Design review of a minibinder against ribonuclease Fl1

The target was the extracellular guanyl-specific ribonuclease Fl1 from Gibberella baccata: EASTCGSTPYSASQVRAAANAACQYYQSDDTAGSTTYPHTYNNYEGFDFAVNGPYQEFPIRTGGVYSGGSPGADRVIINTSCQYAGAITHTGASGNNFVGCSNST

The starting binder was a helical miniprotein of 65 residues: SEEEKERAFRELQEAFERLKRRKGKGVPPEALKKFALRLRRFEKKFGSSPELQKLQHEFQRFFPQ

Structure prediction before any mutation:
């Protein structure tokens, strides 16, 4: 599903591609480039995801599927069964906190 | 065990410090990837924590890809 994080819109296909990449890295015990993504997201913010955890967070960017470099503010969340949970962002949140992207929580 | 986790985490911190000391001499991309995978494996075995998240963040800031 499409989502908007802050003022940044992501199409359904961008969201799906990011979630699929997160799943592929997770299943192969790998990360994008030399980064720490994907890694565990604990949902301390209490988002009401339709799928159960445990969760993994992975950057979503407008310039293509994240493969390293700056992660930006926006994330897709999958669970460890590779189900898409939602999109969250640091944009509009204080510190290292997250708020939900539109159409994702 | 908690003792095993603490020892493993100290080893991660020490490995990161060694990488930082090598930055001026050029750290091979393979060494950076190996460390990223060690962080991932630690998380998978022992779970996440504020301390691990800080180390993950510091690694990415100090060695931007």
């Amino acid at each position: 599903e499409a989502s908007t994080c802050g003022s940044t819109p992501y199409s359904a296909s961008q969201v799906r591609a990011a979630a699929n990449a997160a799943c592929q890295y997770y299943q192969s015990d790998d990360t994008a480039g030399s980064t720490t993504y994907p890694h565990t997201y604990n949902n301390y913010e209490g988002f009401d995801f339709a799928v159960n955890g445990p969760y993994q967070e992975f950057p979503i960017r407008t310039g293509g599927v994240y493969s390293g470099g700056s992660p930006g503010a926006d994330r897709v969340i999958i669970n460890t069964s590779c189900q898409y949970a939602g999109a969250i962002t640091h944009t509009g949140a204080s510190g290292n906190n997250f708020v939900g992207c539109s159409n994702s929580t | 065990s908690e003792e095993e986790k603490e020892r493993a985490f100290r080893e991660l911190q020490e490995a990161f410090e060694r990488l930082k000391r090598r930055k001026g001499k050029g750290v091979p991309p393979e060494a950076l990837k190996k460390f990223a995978l060690r962080l991932r494996r630690f998380e998978k075995k022992f779970g996440s924590s504020p301390e691990l998240q800080k180390l993950q963040h510091e690694f990415q800031r100090f060695f931007p890809q």

The site on the target consisted mostly of loops, including Asp29 to Thr31, Gly33 to Thr40, Asn42, Tyr44, Pro54 and Pro71, with Tyr25 and Tyr26 from a helix and Gln56 from a strand. All structures and effects on binding described here were computed, and none was tested by experiment. The starting binder, which served as the first parent sequence, could not be placed reliably on the target.

In the first step, histidine in place of Leu32, in the binder's second helix, made predicted binding no different. Neither version had a dependable pose from which to read contacts, and the parent sequence stayed.

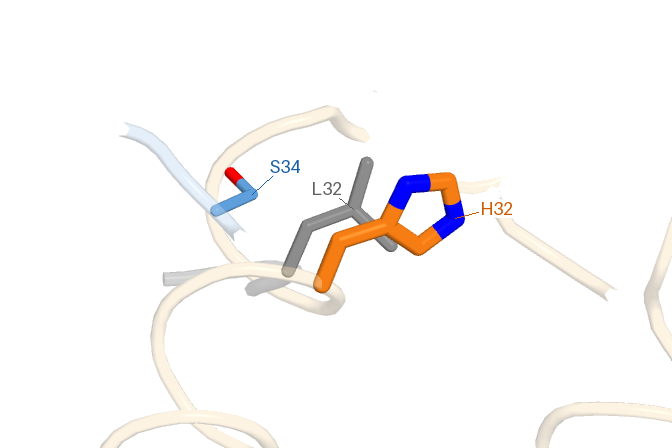
Histidine in place of Leu32 near target Ser34, with the old side chain gray, the new one orange and target residues blue. These views use one predicted model apiece and draw its polar contacts as dashes; the text follows the consensus of the predictions, so the two can differ.

With glutamine in place of Leu39 and glutamate in place of Lys44, both in the second helix, expected affinity remained just as poor. The more polar, more acidic helix still found no definite position on the target, and the pair was dropped.

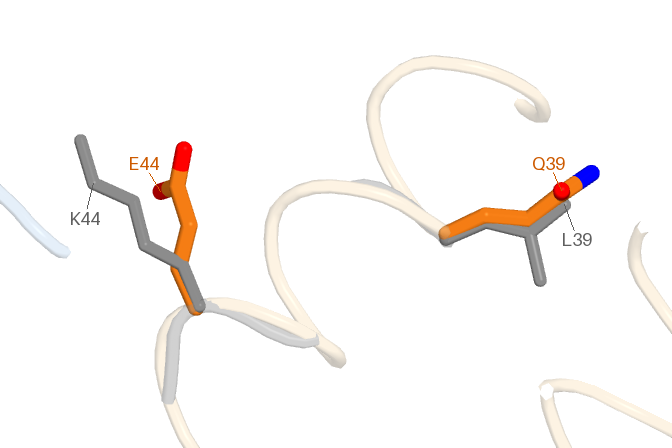
Glutamine in place of Leu39 and glutamate in place of Lys44, with the old binder laid onto the new pose.

Following the introduction of glutamate in place of Gln60, in the third helix, modeled binding was unaltered. The added charge left the pose unresolved and was not kept.

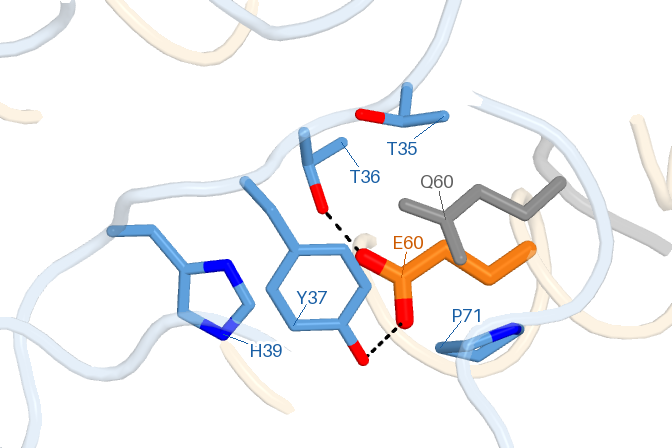
Glutamate in place of Gln60, with target Thr35, Thr36, Tyr37, His39 and Pro71.

The predicted affinity of a variant with histidine in place of Phe42 and glutamate in place of Gln56 came out far ahead, and it became the parent sequence. A well-defined complex appeared, in which Glu56 of the third helix lay against target Thr40 and hydrogen-bonded to it. His42, in the second helix, made no lasting contact with the target, so any contribution from it was presumably indirect. This step alone could not separate the replacements.

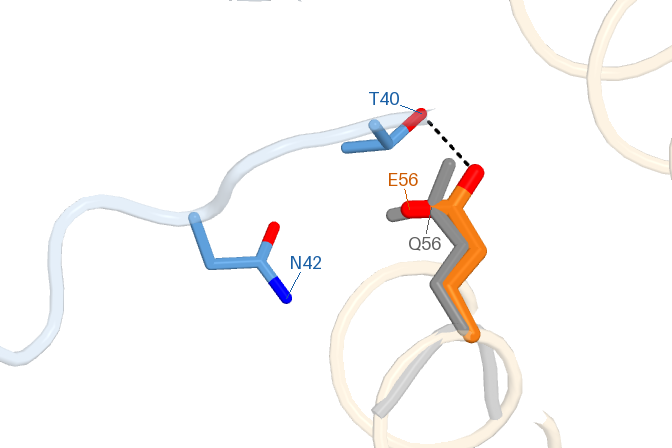
Glutamate in place of Gln56 near target Thr40 and Asn42, with the old binder laid onto the new pose.

Histidine in place of Lys33, with aspartate in place of the terminal Gln65, made computed binding far weaker. From the second helix, Lys33 had formed a salt bridge with target Asp30 and hydrogen bonds to Thr31 and the Gly33 backbone. Gln65 had rested along target Thr35, Thr36 and Tyr37, hydrogen-bonding there too. The variant lost its defined pose and was discarded, though either replacement could have been responsible.

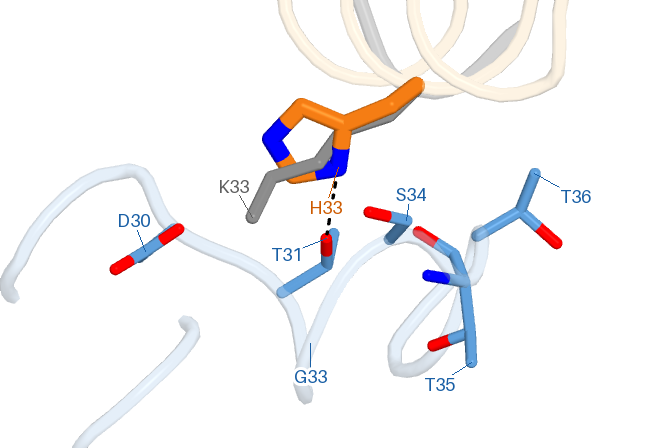
Histidine in place of Lys33, with target Asp30, Thr31 and Gly33 to Thr36.

With tryptophan in place of His57 and histidine in place of Gln60, both in the third helix, expected affinity diminished. Tryptophan leaned on target Tyr44 as histidine had. His60 kept contact with target His39 and reached Thr36, but lacked the glutamine's hydrogen bond to the target Thr40 backbone. That loss, or the shifts in contacts elsewhere, may have contributed, and neither replacement was kept.

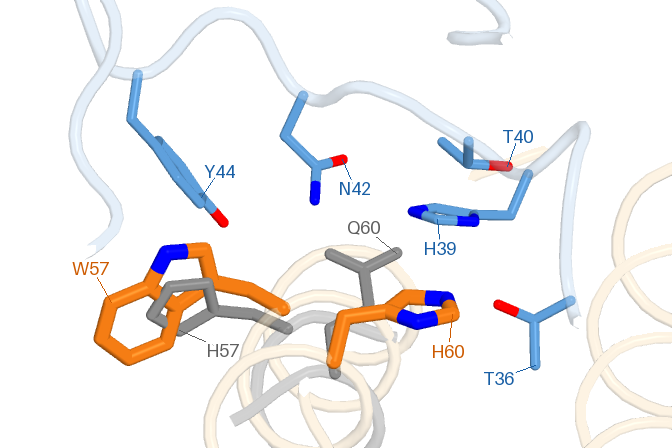
Tryptophan in place of His57 and histidine in place of Gln60, with target Thr36, His39, Thr40 and Tyr44.

After glutamine was put in place of Arg40, in the second helix, predicted binding was greatly reduced. Arginine had lain against target Tyr26 while hydrogen-bonding to the backbone of Tyr25, Asp30 and Pro38. The shorter, neutral glutamine kept only the Tyr26 and Pro38 contacts, apparently unable to span the same stretch of backbone. Arg40 stayed.

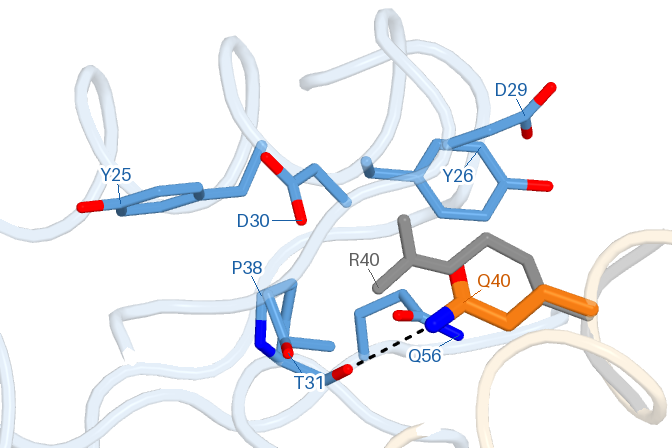
Glutamine in place of Arg40, with target Tyr25, Tyr26, Asp30 and Pro38.

The modeled affinity of the variant with serine in place of Arg40 came out behind, and it was set aside. Serine made none of arginine's backbone hydrogen bonds and only grazed target Tyr26. It nevertheless cost less than glutamine, so lost contacts alone did not explain the size of the penalty.

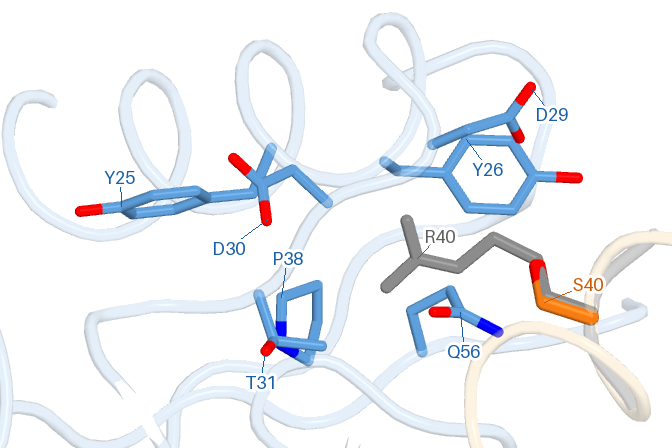
Serine in place of Arg40, with target Tyr25, Tyr26, Asp30 and Pro38.

Glutamine in place of the binder's Glu56 made predicted binding stronger and was carried forward. Both residues touched and hydrogen-bonded to target Thr40, but binder Glu43 now also bonded to Thr40, and binder Gln60 to target His39. Removing a negative charge may have let Glu43 approach more easily. This reversion left His42 as the only difference from the start, which tied the earlier large gain to that replacement.

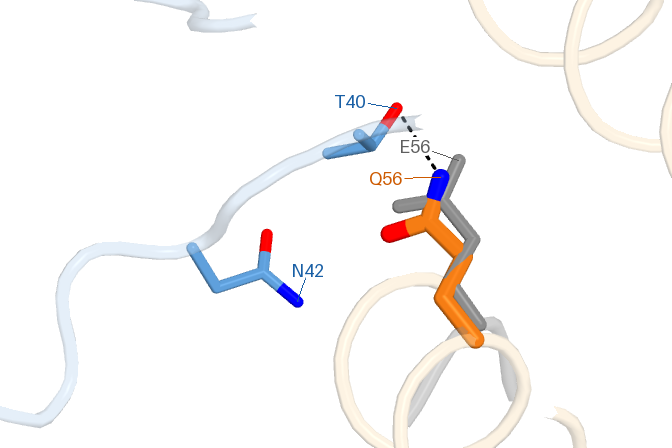
Glutamine in place of Glu56, with target Thr40 and Asn42.

With glutamine in place of Arg40 in this new parent sequence, computed affinity fell sharply. Gln40 added a hydrogen bond to the target's own Gln56, but again gave up those to the backbone of target Tyr25 and Asp30. The binder's Gln56 and Gln60 also lost their bonds to target Thr40, and the replacement was rejected.

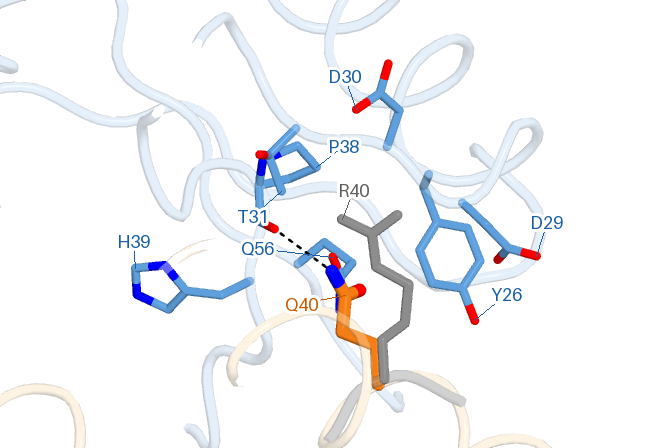
Glutamine in place of Arg40, with target Tyr26, Asp30, Pro38 and Gln56.

Following a step with glutamate in place of Arg22 and glutamine in place of Leu32, expected binding was reduced, and the parent sequence stood. Position 22, in the first helix, had no persistent target contact in either form, and position 32 only brushed target Thr36. Binder Gln60 lost its bond to target His39 while other contacts formed, so the interface offered no clear explanation.

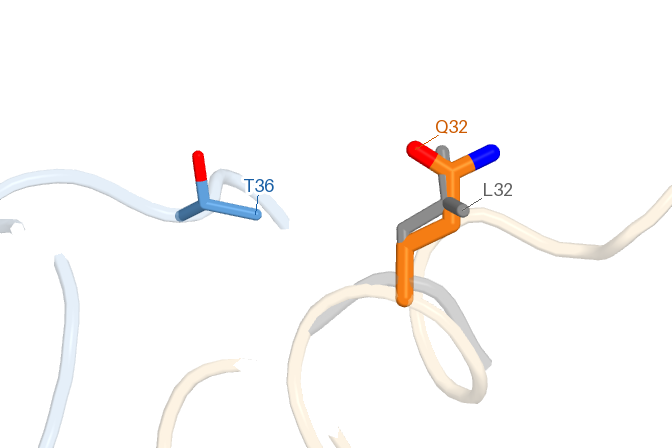
Glutamine in place of Leu32, with target Thr36.

The predicted affinity of the variant with valine in place of Pro64, in the binder's tail, came out far behind. Proline had held no steady contact with the target, yet without it the complex could not be modeled reliably. Contacts did not account for this, and Pro64 was retained.

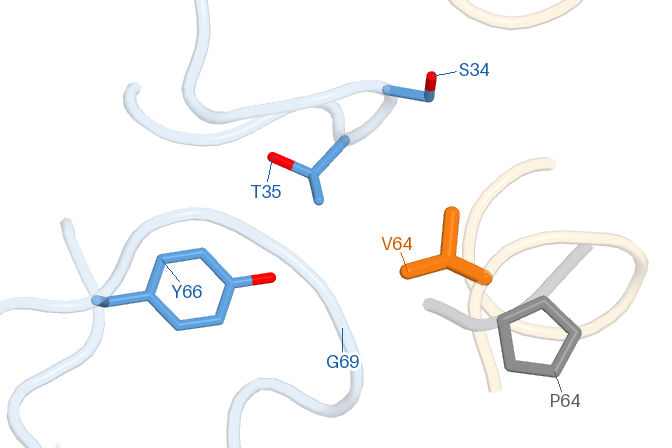
Valine in place of Pro64 near target Ser34, Thr35, Tyr66 and Gly69, with the old binder laid onto the new pose.

Asparagine in place of Pro29 and isoleucine in place of Arg40, both in the second helix, made modeled binding little different and were not adopted. Ile40 lay against target Tyr26 without arginine's hydrogen bonds, Asn29 settled onto target Ser34, which proline had only skimmed, and binder Arg41 gained a salt bridge with target Asp29. Hydrophobic contact with the tyrosine or the new interactions may have compensated, but isoleucine was never tried alone.

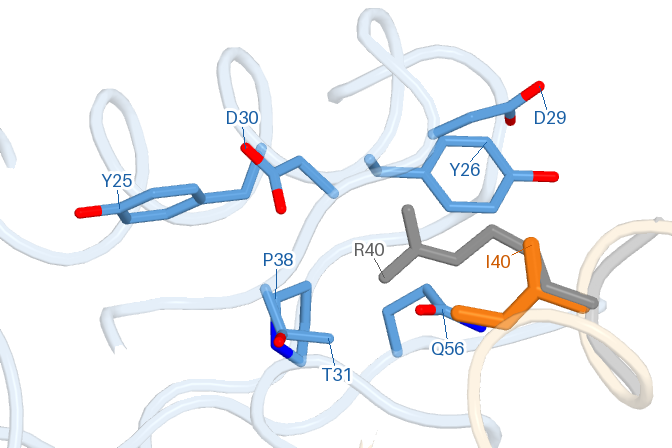
Isoleucine in place of Arg40, with target Tyr25, Tyr26, Asp29, Asp30 and Pro38.

With asparagine in place of Leu32 and histidine in place of Lys33, expected affinity dropped steeply, and the pair was discarded. Position 32 remained at the fringe of target Thr36. His33 hydrogen-bonded to target Asp30 and Thr31, but lacked lysine's salt bridge and its bonds to the Thr31 and Gly33 backbone. Both variants containing His33 thus suggested that this loop preferred a long, positive side chain, although neither isolated the replacement.

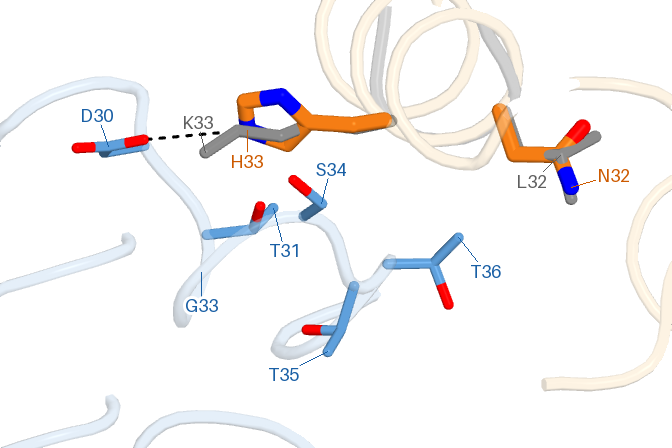
Asparagine in place of Leu32 and histidine in place of Lys33, with target Asp30, Thr31 and Gly33 to Thr36.

After glycine was put in place of Gln53, in the third helix, predicted binding was slightly enhanced, and this became the parent sequence. Glutamine had rested on target Asn42 while its backbone hydrogen-bonded to target Tyr44. Glycine bonded to both through its backbone, perhaps because removing the side chain allowed a closer approach.

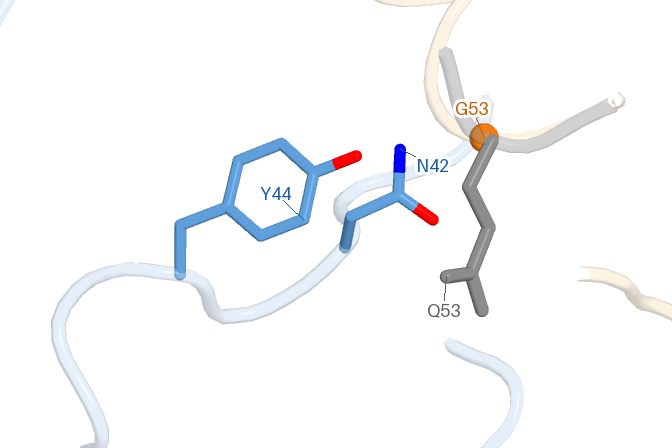
Glycine in place of Gln53, with target Asn42 and Tyr44.

The computed affinity of a variant with alanine in place of Pro29 and proline in place of Ser48 came out about even. Position 29 still only skimmed target Ser34. Pro48, in the loop between the second and third helices, met target Pro54 more fully than serine had, but contacts elsewhere were both gained and lost. Neither replacement was kept.

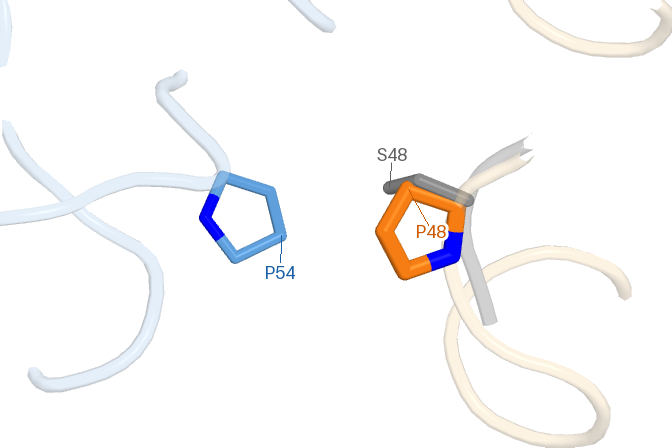
Proline in place of Ser48, with target Pro54.

Glutamine in place of Arg40, now alongside Gly53, made predicted binding far weaker. Where arginine had engaged target Tyr26 and the nearby backbone, glutamine left no trustworthy pose at all, and the parent sequence was unchanged.

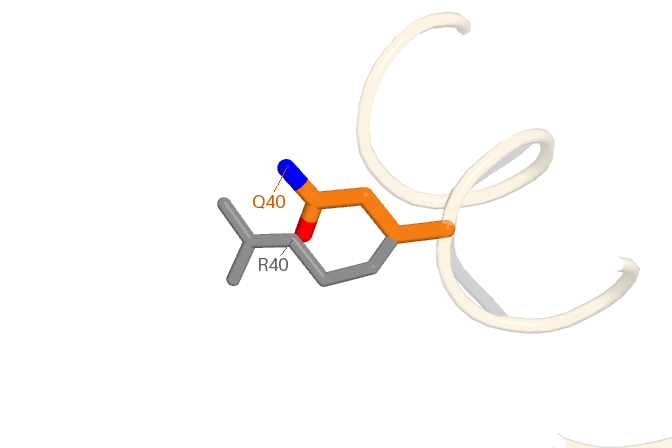
Glutamine in place of Arg40, with the old binder laid onto the new pose.

With valine in place of Pro64 in the Gly53 parent sequence, modeled affinity was roughly retained. Valine reached target Thr36 and Tyr37, while binder Gln65 left them for target Pro71, apparently an even trade, and the replacement was not adopted. The contrast with its earlier result suggested that its effect depended on the surrounding sequence, for reasons the contacts did not reveal.

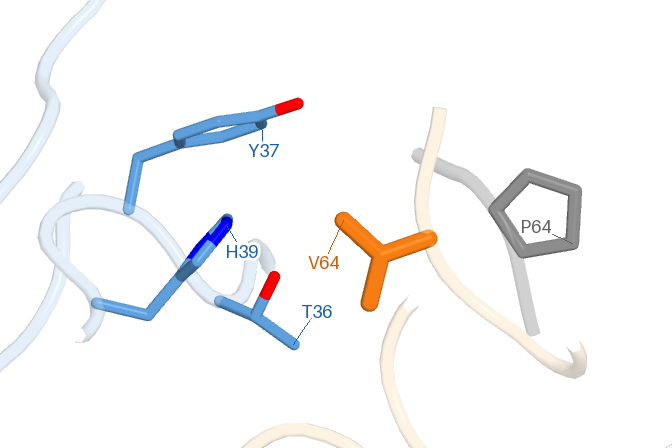
Valine in place of Pro64, with target Thr36, Tyr37 and His39.

Following the introduction of alanine in place of Arg21, in the first helix, expected binding was essentially unaltered, and Arg21 stayed. Neither residue engaged the target steadily. Binder Gly53 lost its backbone bonds to target Asn42 and Tyr44 at no evident cost, a reason not to give those bonds much weight.

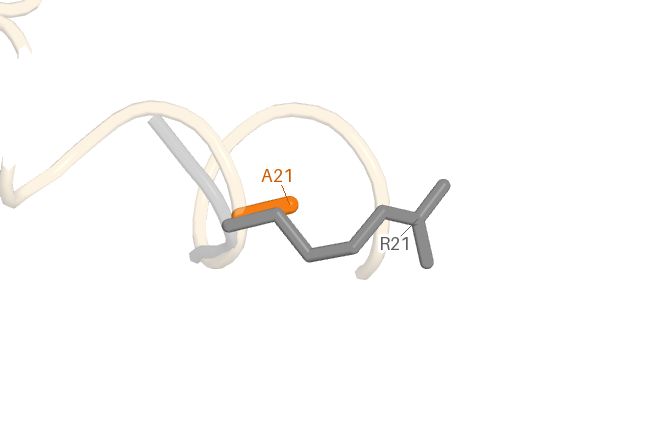
Alanine in place of Arg21, with no target residue near enough to be drawn.

The best design carried histidine in place of Phe42 and glycine in place of Gln53, and was predicted to bind far better than the start: SEEEKERAFRELQEAFERLKRRKGKGVPPEALKKFALRLRRHEKKFGSSPELGKLQHEFQRFFPQ

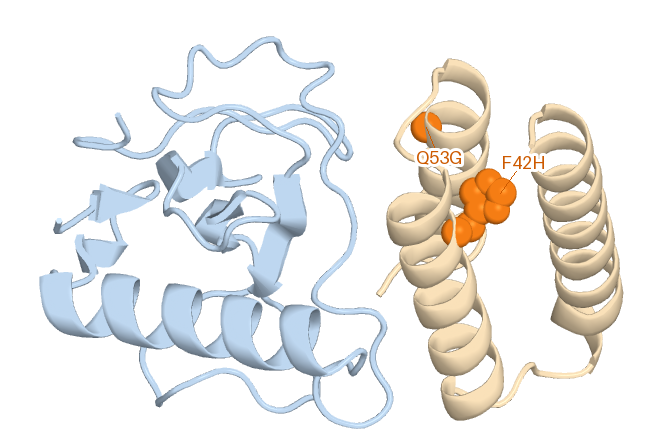
The final complex, with the target pale blue, the binder pale orange and side chains that differ from the start as orange spheres.

The predictions favored an interface carried by the binder's second and third helices. On the second, they favored long, positive side chains: Lys33 for target Asp30 and the adjoining loop backbone, and Arg40 for target Tyr26 and the backbone of Tyr25, Asp30 and Pro38. Binder Leu37 covered target Asp29 to Thr31, and binder Lys44 paired with Asp29. On the third helix, they favored neutral glutamine at 56 and, less certainly, at 60, facing target Thr40 and His39, with a slight preference for glycine at 53. Binder His57 met target Tyr44, while Phe59 and the terminal Gln65 lay against target Thr36.

The largest predicted gain came from histidine at binder position 42, which had no steady target contact and may have acted through the arrangement of the helices. The predictions argued against phenylalanine there, glutamine or serine at 40 and glutamate at 56. From paired replacements only, they also disfavored histidine at 33, Trp57 with His60, and Glu22 with Gln32. Proline remained the safer choice at 64, where valine was at best neutral.